Nanobody variants against a DUF306 domain-containing protein

The target is a DUF306 domain-containing protein from Pseudomonadota, and the sequence used may be just one domain of it. The site is a stretch of β-strand, with basic residues at either end and on a neighbouring strand, and a helix carrying acidic side chains alongside.

Target sequence: MAAAPDPAVLGAWRIEQARSEPLLDRSAARVDFGPDGQLAGNGSCNTLRGRYTLSGNTLKIGPIVTTRMACATPTMEQEDRVLTALERAATARVPPHGFLTLADADGAVLLRASRIGAKP

Starting nanobody (VHH): QLQLVESGGGLVQAGGSLRLSCTASGSAKVMGWFRQGPGKEREFVAVIDWKDGSTYYVDSVKGRFTISRDNAKNTLYLQMNSLKSEDTAVYYCAASLGAVVGRSDYWGKGTRVTVSS

Folding the sequences together gives this model.
Amino acid sequence: MAAAPDPAVLGAWRIEQARSEPLLDRSAARVDFGPDGQLAGNGSCNTLRGRYTLSGNTLKIGPIVTTRMACATPTMEQEDRVLTALERAATARVPPHGFLTLADADGAVLLRASRIGAKP
Amino acid sequence: QLQLVESGGGLVQAGGSLRLSCTASGSAKVMGWFRQGPGKEREFVAVIDWKDGSTYYVDSVKGRFTISRDNAKNTLYLQMNSLKSEDTAVYYCAASLGAVVGRSDYWGKGTRVTVSS
Repeated sequence: MAAAPDPAVLGAWRIEQARSEPLLDRSAARVDFGPDGQLAGNGSCNTLRGRYTLSGNTLKIGPIVTTRMACATPTMEQEDRVLTALERAATARVPPHGFLTLADADGAVLLRASRIGAKP
Repeated sequence: QLQLVESGGGLVQAGGSLRLSCTASGSAKVMGWFRQGPGKEREFVAVIDWKDGSTYYVDSVKGRFTISRDNAKNTLYLQMNSLKSEDTAVYYCAASLGAVVGRSDYWGKGTRVTVSS
């Protein structure tokens, strides 16, 4: 039986950095970790939907599907960084005063995000 | 390089069933089905993680369609029950070497499904 997801990870998050790059102003990029393992969000241009599992700190994101809209080149490059970060994510942490941090299997930080609204 | 071949399309009356198959020439991490109806954009139907079997469906097909795989045959399936005229489309198999379908993916040529009312 898998461990329950860390409640601190649940809910909606505005993505602030992906793969060491701060996101552009007015970015639409966000992820929502639903309580039933459903993932929703936006990579910057395209919406995304799919699944995740979280057991302790161990995160697996996928399968994911996105829409296929085209936006300006800087936005599309940012979206690629966001989606790549989500694909590579292996751990998730939310320290008491901090941002959501996703890291790869080697511990390298992939993505940082700030909570949108109230903690669920 | 990864090749995908769909089969199983055809003409069926509303309320009927069909099973689509897609054989892959190699390994993929995630596979799924998309469809394109007359005069419409290609839209997502269902996706499955090849290793752990987790699935995600578009709302309009939940409870009617079932995506599955046979690892030994490298074959993806879509069981379509309670078909509606709105399900009329060319169905495409898609595969990704990563967790996300909708980026640089591999696609089959499609198989036509026509649901007559």

All structures and binding outcomes here are a model's predictions, not measurements. Numbering runs sequentially along each chain and follows no antibody scheme.

In the starting complex, the nanobody's CDR3 loop pairs with the strand through main-chain hydrogen bonds, from Ala99 and Val101 to target Ile64 and from Val101 to target Thr66. Binder Val100 and Arg103 face the helix. Binder Val30 and Val47 cover target Pro63, binder Phe34 and Phe44 cover target Val65, and binder Tyr56 lies across target Arg49, Gly50 and Arg51. Binder Asp49 and Asp52 form salt bridges with target Lys60. Each mutant is made from, and compared with, the best design so far, called the reference.

R103S is predicted to diminish binding. The CDR3 arginine forms salt bridges with Asp80 and Glu87 on the target helix, leans on Leu83 and hydrogen-bonds to Thr84. Serine has only a backbone hydrogen bond to target Thr66, and binder Val100 also loses its contacts with Glu87. A short, neutral side chain presumably cannot engage this acidic surface.

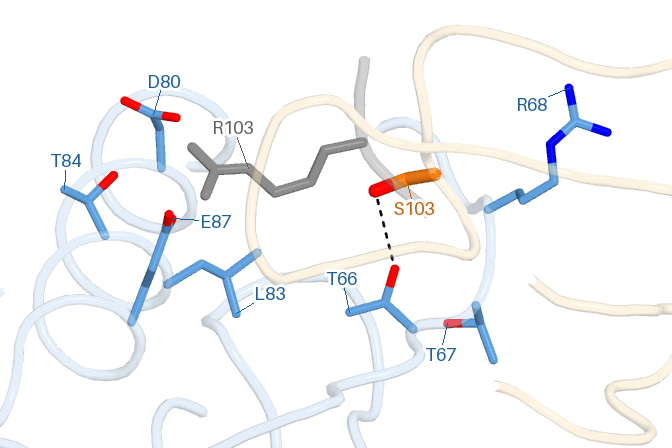
R103S, with the old side chain in gray, the new one in orange and target residues, including Asp80, Leu83, Thr84 and Glu87, in blue. The close-ups each come from a single predicted structure, whose polar contacts are dashed; the discussion ignores those that don't recur across predictions.

D52N/V101P ranks far worse than the reference. No reliable pose emerges, so the new contacts are unknown. Asparagine removes a charge that pairs with target Lys60, while proline lacks the amide hydrogen needed for normal strand pairing at target Ile64 and Thr66. Either could hurt, and this mutant cannot separate them.

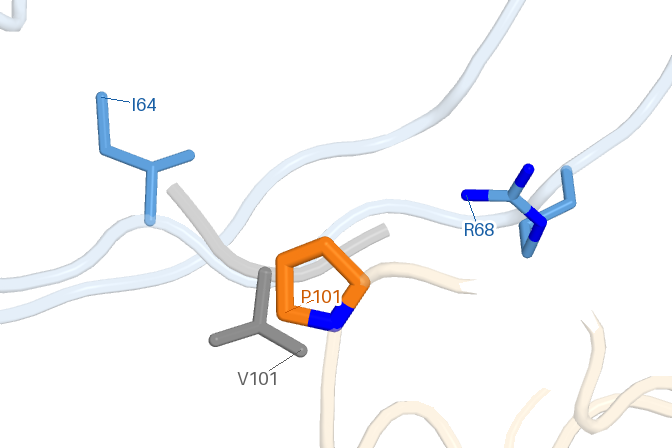
The V101P mutation, shown with target Ile64 and Arg68.

G102Y scores below the reference. This CDR3 glycine only grazes target Thr66 and Arg68, whereas tyrosine rests against Arg68. The added contact does not explain the decline; perhaps the loop needs glycine's backbone freedom.

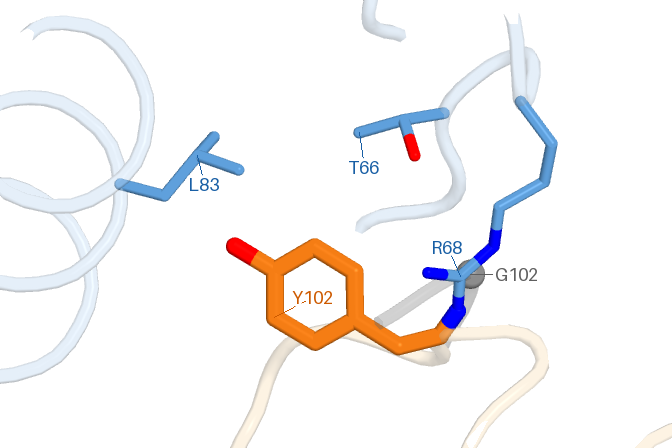
G102Y beside target Thr66, Arg68 and Leu83.

D49T is expected to reduce affinity. At the start of CDR2, aspartate pairs with target Lys60 and touches Pro63, but threonine merely brushes Gly62 and Pro63. Binder Val30 also leaves Pro63. New contacts from the CDR3 region to target Leu83, Glu87 and Arg68 apparently do not make up for these losses.

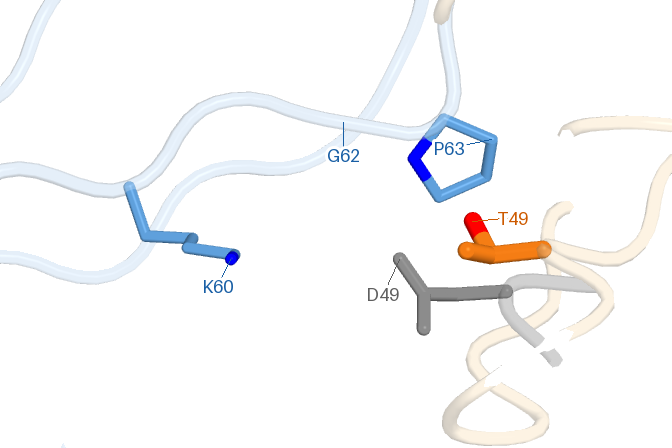
D49T near target Lys60, Gly62 and Pro63.

V101I is predicted to boost binding and becomes the reference. Isoleucine keeps the main-chain bonds to target Ile64 and Thr66 and, being one carbon larger, reaches target Val65. Binder Val47 now meets Val65 too, and the backbone of binder Ala99 bonds to target Glu87. Better hydrophobic packing, from a residue that is still β-branched and suited to a strand, probably outweighs the lost contacts of binder Asp49 with target Pro63 and binder Arg103 with target Thr84.

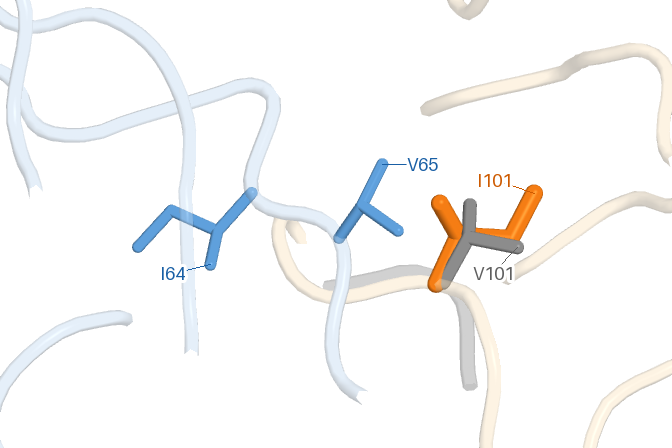
V101I alongside target Ile64 and Val65.

V100K scores far below this new reference. Valine sits between the target's strand and helix, touching Ile64, Thr66, Leu83 and Glu87. Lysine keeps Leu83 and finds a salt bridge with target Asp80, but gives up the rest. Binder Val30, Phe34 and Asp49 also lose their contacts along the strand, suggesting that a long, charged side chain in this partly hydrophobic spot shifts the whole nanobody.

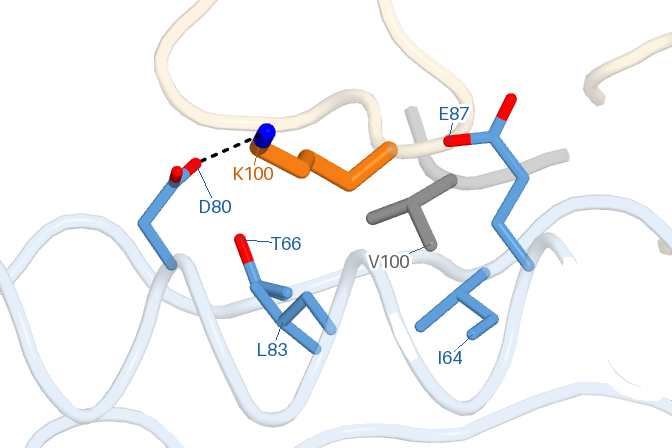
V100K among target Ile64, Thr66, Asp80, Leu83 and Glu87.

With I101A, the design ranks worse. Alanine preserves the main-chain pairing but cannot reach target Val65, and binder Val47 loses that contact as well, although binder Tyr56 gains it. The side chain at position 101 thus seems to contribute beyond what its backbone provides.

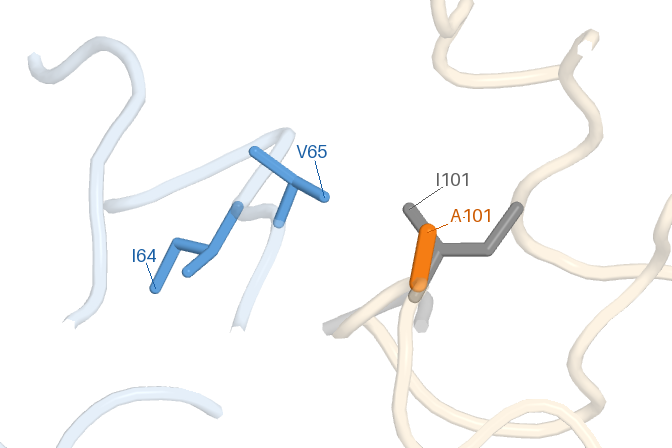
I101A with target Ile64 and Val65.

Y56R is expected to reduce affinity sharply. The tyrosine, at the end of CDR2, spreads its ring over target Arg49, Gly50 and Arg51. Arginine retains only Arg49 and puts positive charge next to positive charge. Repulsion and poorer packing are the likely causes, and further off, binder Phe34 leaves target Val65 while binder Asp49 loses its salt bridge to target Lys60.

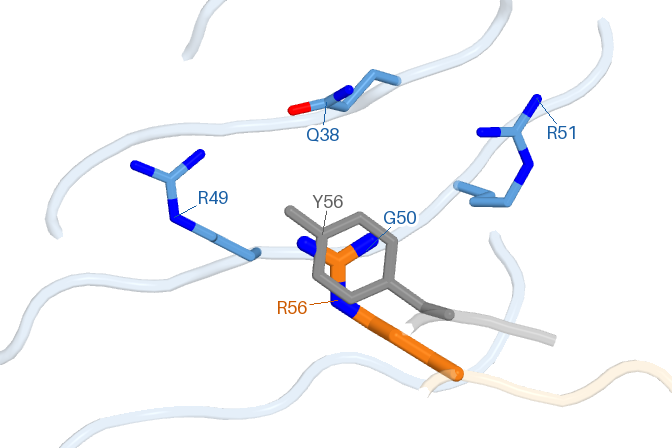
Y56R near target Gln38, Arg49, Gly50 and Arg51.

D49W ranks far worse than the reference. Tryptophan lies against target Gly62 and Pro63, but the salt bridge to Lys60 is gone, and so is the one from binder Asp52. Binder Tyr56 also slips off target Gly50. Threonine removes the same charge, so the larger penalty here may come from bulk disturbing the rest of CDR2.

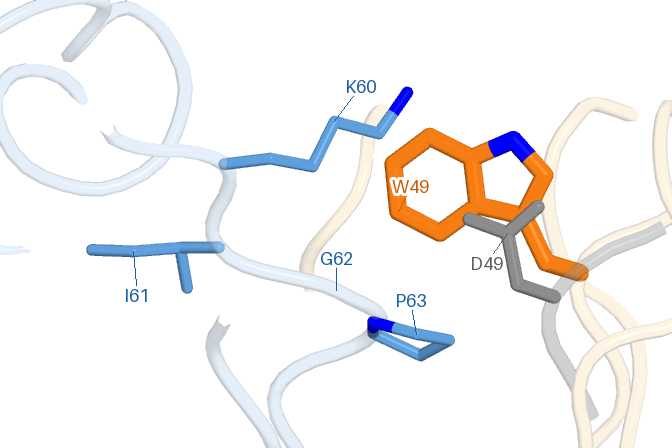
D49W beside target Lys60, Ile61, Gly62 and Pro63.

R103Y is predicted to diminish binding. Tyrosine exchanges the salt bridge with target Asp80 and the packing against Leu83 for a hydrogen bond to Glu79. As with serine, binder Val100 loses hold of target Glu87. A large neutral residue and a small one both fall short, which points to a role for the charge.

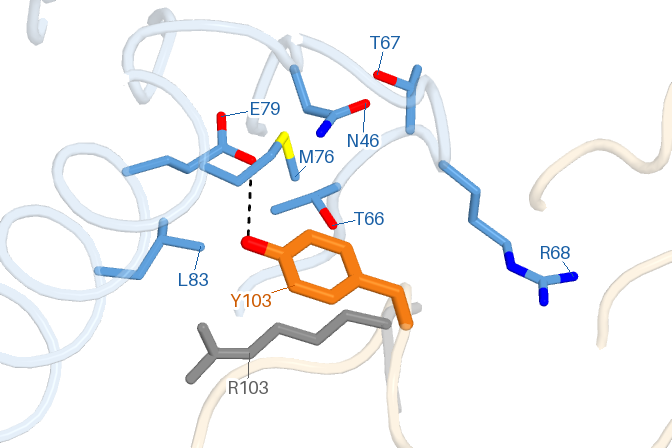
R103Y with target residues including Arg68, Glu79 and Leu83.

G102H scores below the reference. Where glycine makes only glancing contact, histidine rests on target Arg68 and hydrogen-bonds to the backbone of Thr66. Next door, however, binder Ile101 loses its own main-chain bond to Thr66. Taken with the tyrosine result, this suggests that a bulky residue here costs more in loop geometry than it gains in contact.

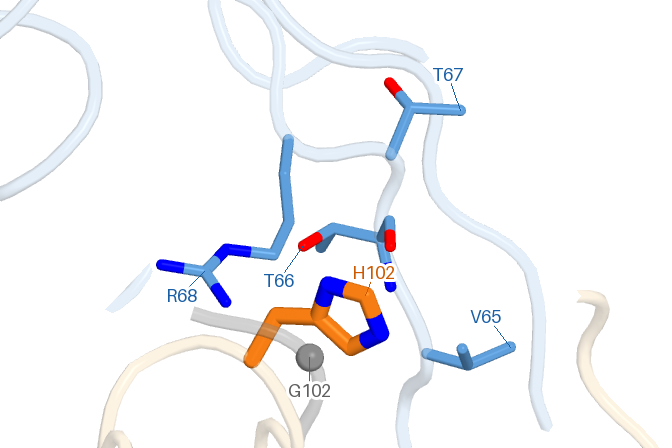
G102H along target Val65, Thr66, Thr67 and Arg68.

Y56E/V100K is expected to reduce affinity greatly. The nanobody cannot be placed on the target with confidence. Both mutations put charges in place of packing residues, one over target Arg49 to Arg51 and the other between strand and helix. V100K alone already ranks far worse, so the effect of the glutamate remains unknown.

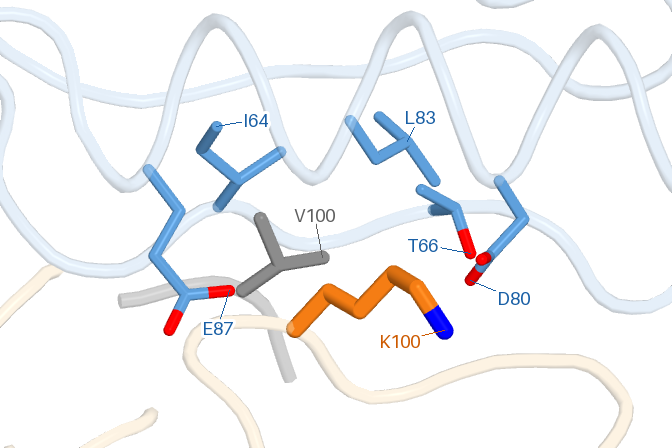
The V100K mutation, shown with target Ile64, Thr66, Asp80, Leu83 and Glu87.

I101Y ranks far worse. Like isoleucine, tyrosine pairs with the target backbone at Ile64 and Thr66 and touches Val65, and binder Asp105 even gains a salt bridge with target Arg68. The visible loss is binder Phe34's contact with Val65. The ring may crowd that hydrophobic cluster, though the contacts only partly explain so large a drop.

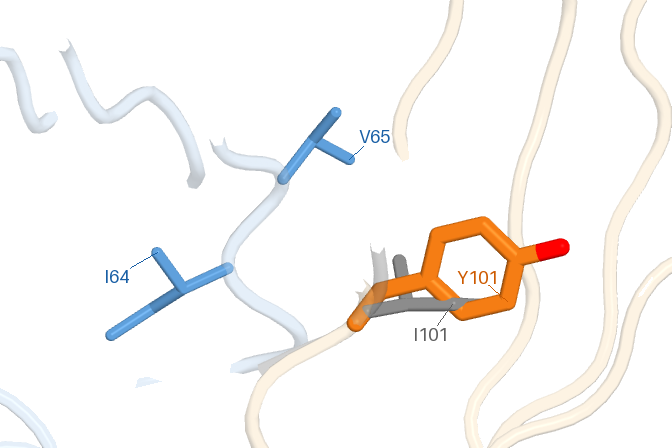
I101Y next to target Ile64 and Val65.

I101P is predicted to diminish binding severely. No dependable complex forms in the model. Proline cannot donate a main-chain hydrogen bond and restricts the backbone, so it probably breaks the pairing with target Ile64 and Thr66. The proline alone could therefore account for the earlier D52N/V101P result.

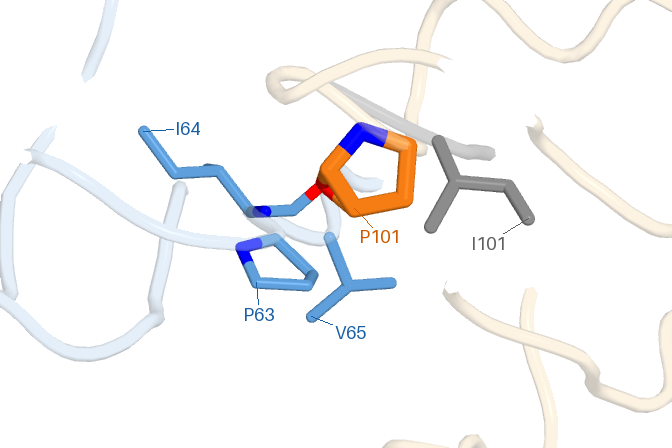
I101P with target Pro63, Ile64 and Val65.

K51D is expected to enhance affinity, and it joins V101I in the reference. Neither residue at this CDR2 position touches the target consistently, so direct contacts offer no explanation. Longer-range electrostatics is plausible, since the loop facing target Lys60 becomes more negative, as is an effect on the loop's shape.

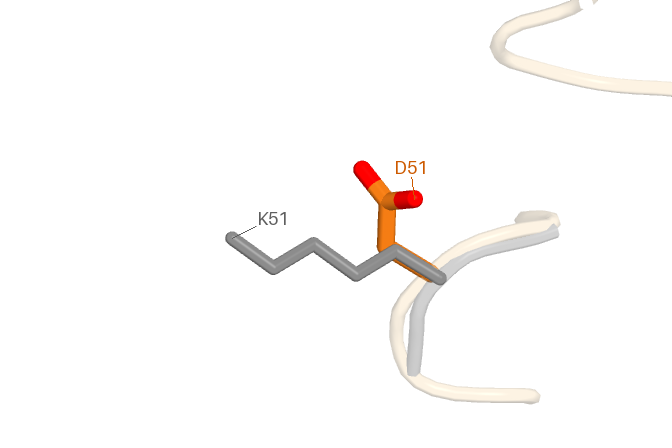
K51D, with no target residue close enough to be drawn.

I101Y, now in the presence of binder Asp51, scores far below the reference. Tyrosine still touches target Val65, and binder Phe34 again loses it. This time the main-chain bond to target Thr66 also goes. The recurrence supports the idea that an aromatic ring is too large for this position.

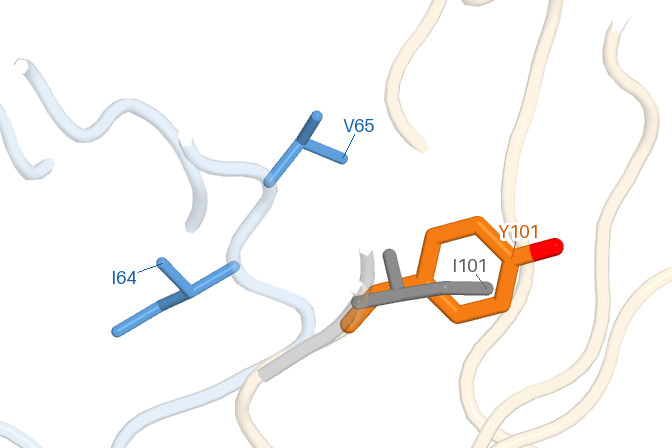
I101Y beside target Ile64 and Val65.

I48W ranks worse. Binder Ile48 hardly reaches target Pro63, and tryptophan makes no persistent contact, so the interface says little about why. This position usually points into a nanobody's core, where a large ring could unsettle the base of CDR2.

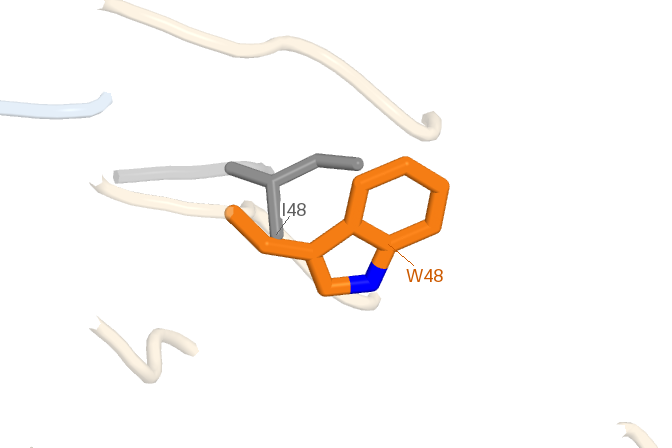
I48W, with no target residue near enough to show.

K29R/V100I is predicted to boost binding, and both mutations enter the reference. In CDR1, arginine remains near the like charge of target Lys60 but adds a hydrogen bond to the backbone of Ile61. In CDR3, isoleucine keeps target Ile64 and Glu87 and trades Thr66 for the hydrophobic Leu83. Binder Arg103 gains hydrogen bonds to target Thr84 and the Asp80 backbone. Meanwhile, binder Asp49 exchanges its Lys60 salt bridge for contact with target Gly62, and binder Ile101 leaves target Val65. The new backbone bond and a closer fit to the helix may both help, but neither mutation can be credited alone.

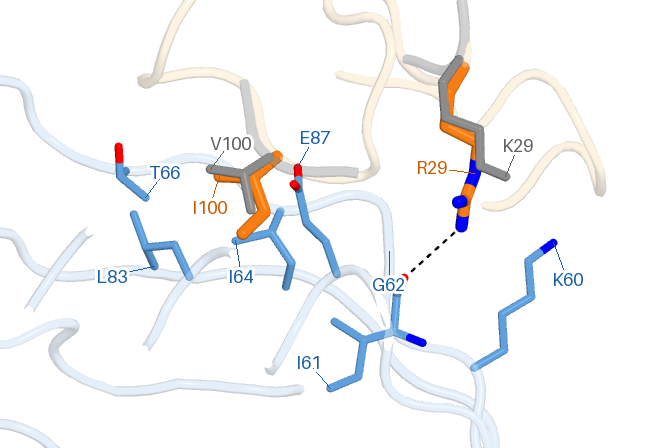
K29R/V100I with target residues including Lys60, Ile61, Ile64, Leu83 and Glu87.

R103Y scores below this reference. Here the arginine bridges to both target Asp80 and Glu87 and hydrogen-bonds to Thr84, whereas tyrosine retains only the packing against Leu83. Binder Asp105 also loses its salt bridge with target Arg68. The ring seems able to replace arginine's nonpolar stem but not its charged tip.

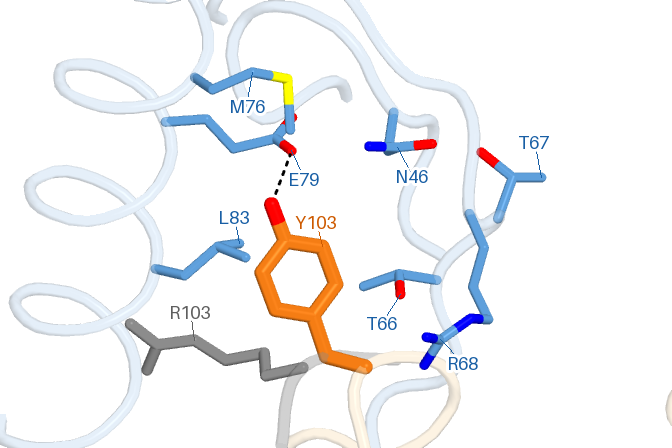
R103Y among target residues including Thr66, Arg68, Glu79 and Leu83.

The best design overall carries K29R/K51D/V100I/V101I. It ranks far better than the starting nanobody, and its interface is predicted with confidence.

Final sequence: QLQLVESGGGLVQAGGSLRLSCTASGSARVMGWFRQGPGKEREFVAVIDWDDGSTYYVDSVKGRFTISRDNAKNTLYLQMNSLKSEDTAVYYCAASLGAIIGRSDYWGKGTRVTVSS

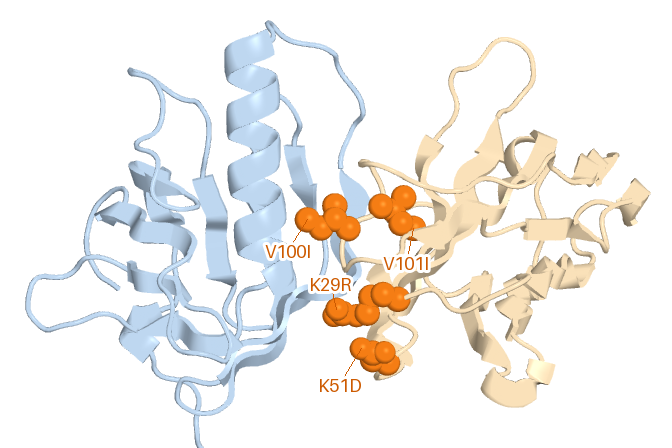
The whole final complex, with the target in pale blue, the binder in pale orange and the side chains that differ from the start as orange spheres.

The predictions favor a binder whose CDR3 pairs with the target backbone at Ile64 and Thr66 while holding the adjacent helix. Binder positions 100 and 101 do best with β-branched hydrophobic residues, both isoleucine in the best design. Glycine is preferred at 102, and arginine at 103, where it can meet target Asp80 and Glu87. In CDR2, the predictions favor aspartate at 49 and 51, although neither forms a salt bridge in the final model, leaving binder Asp52 to pair with target Lys60. Binder Tyr56 suits the surface formed by target Arg49 to Arg51. Binder Val30, Phe34, Phe44 and Val47 supply the hydrophobic cover for target Pro63 and Val65, but no mutant tests them.

The changes most strongly disfavored in the binder are proline or tyrosine at 101, lysine at 100, arginine at 56 and tryptophan at 49. Smaller predicted penalties follow alanine at 101, threonine at 49, ring side chains at 48 or 102, and neutral replacements at 103. Several of these add a contact and still rank worse, so any new interaction has to be weighed against the strand pairing, packing and salt bridges it may displace.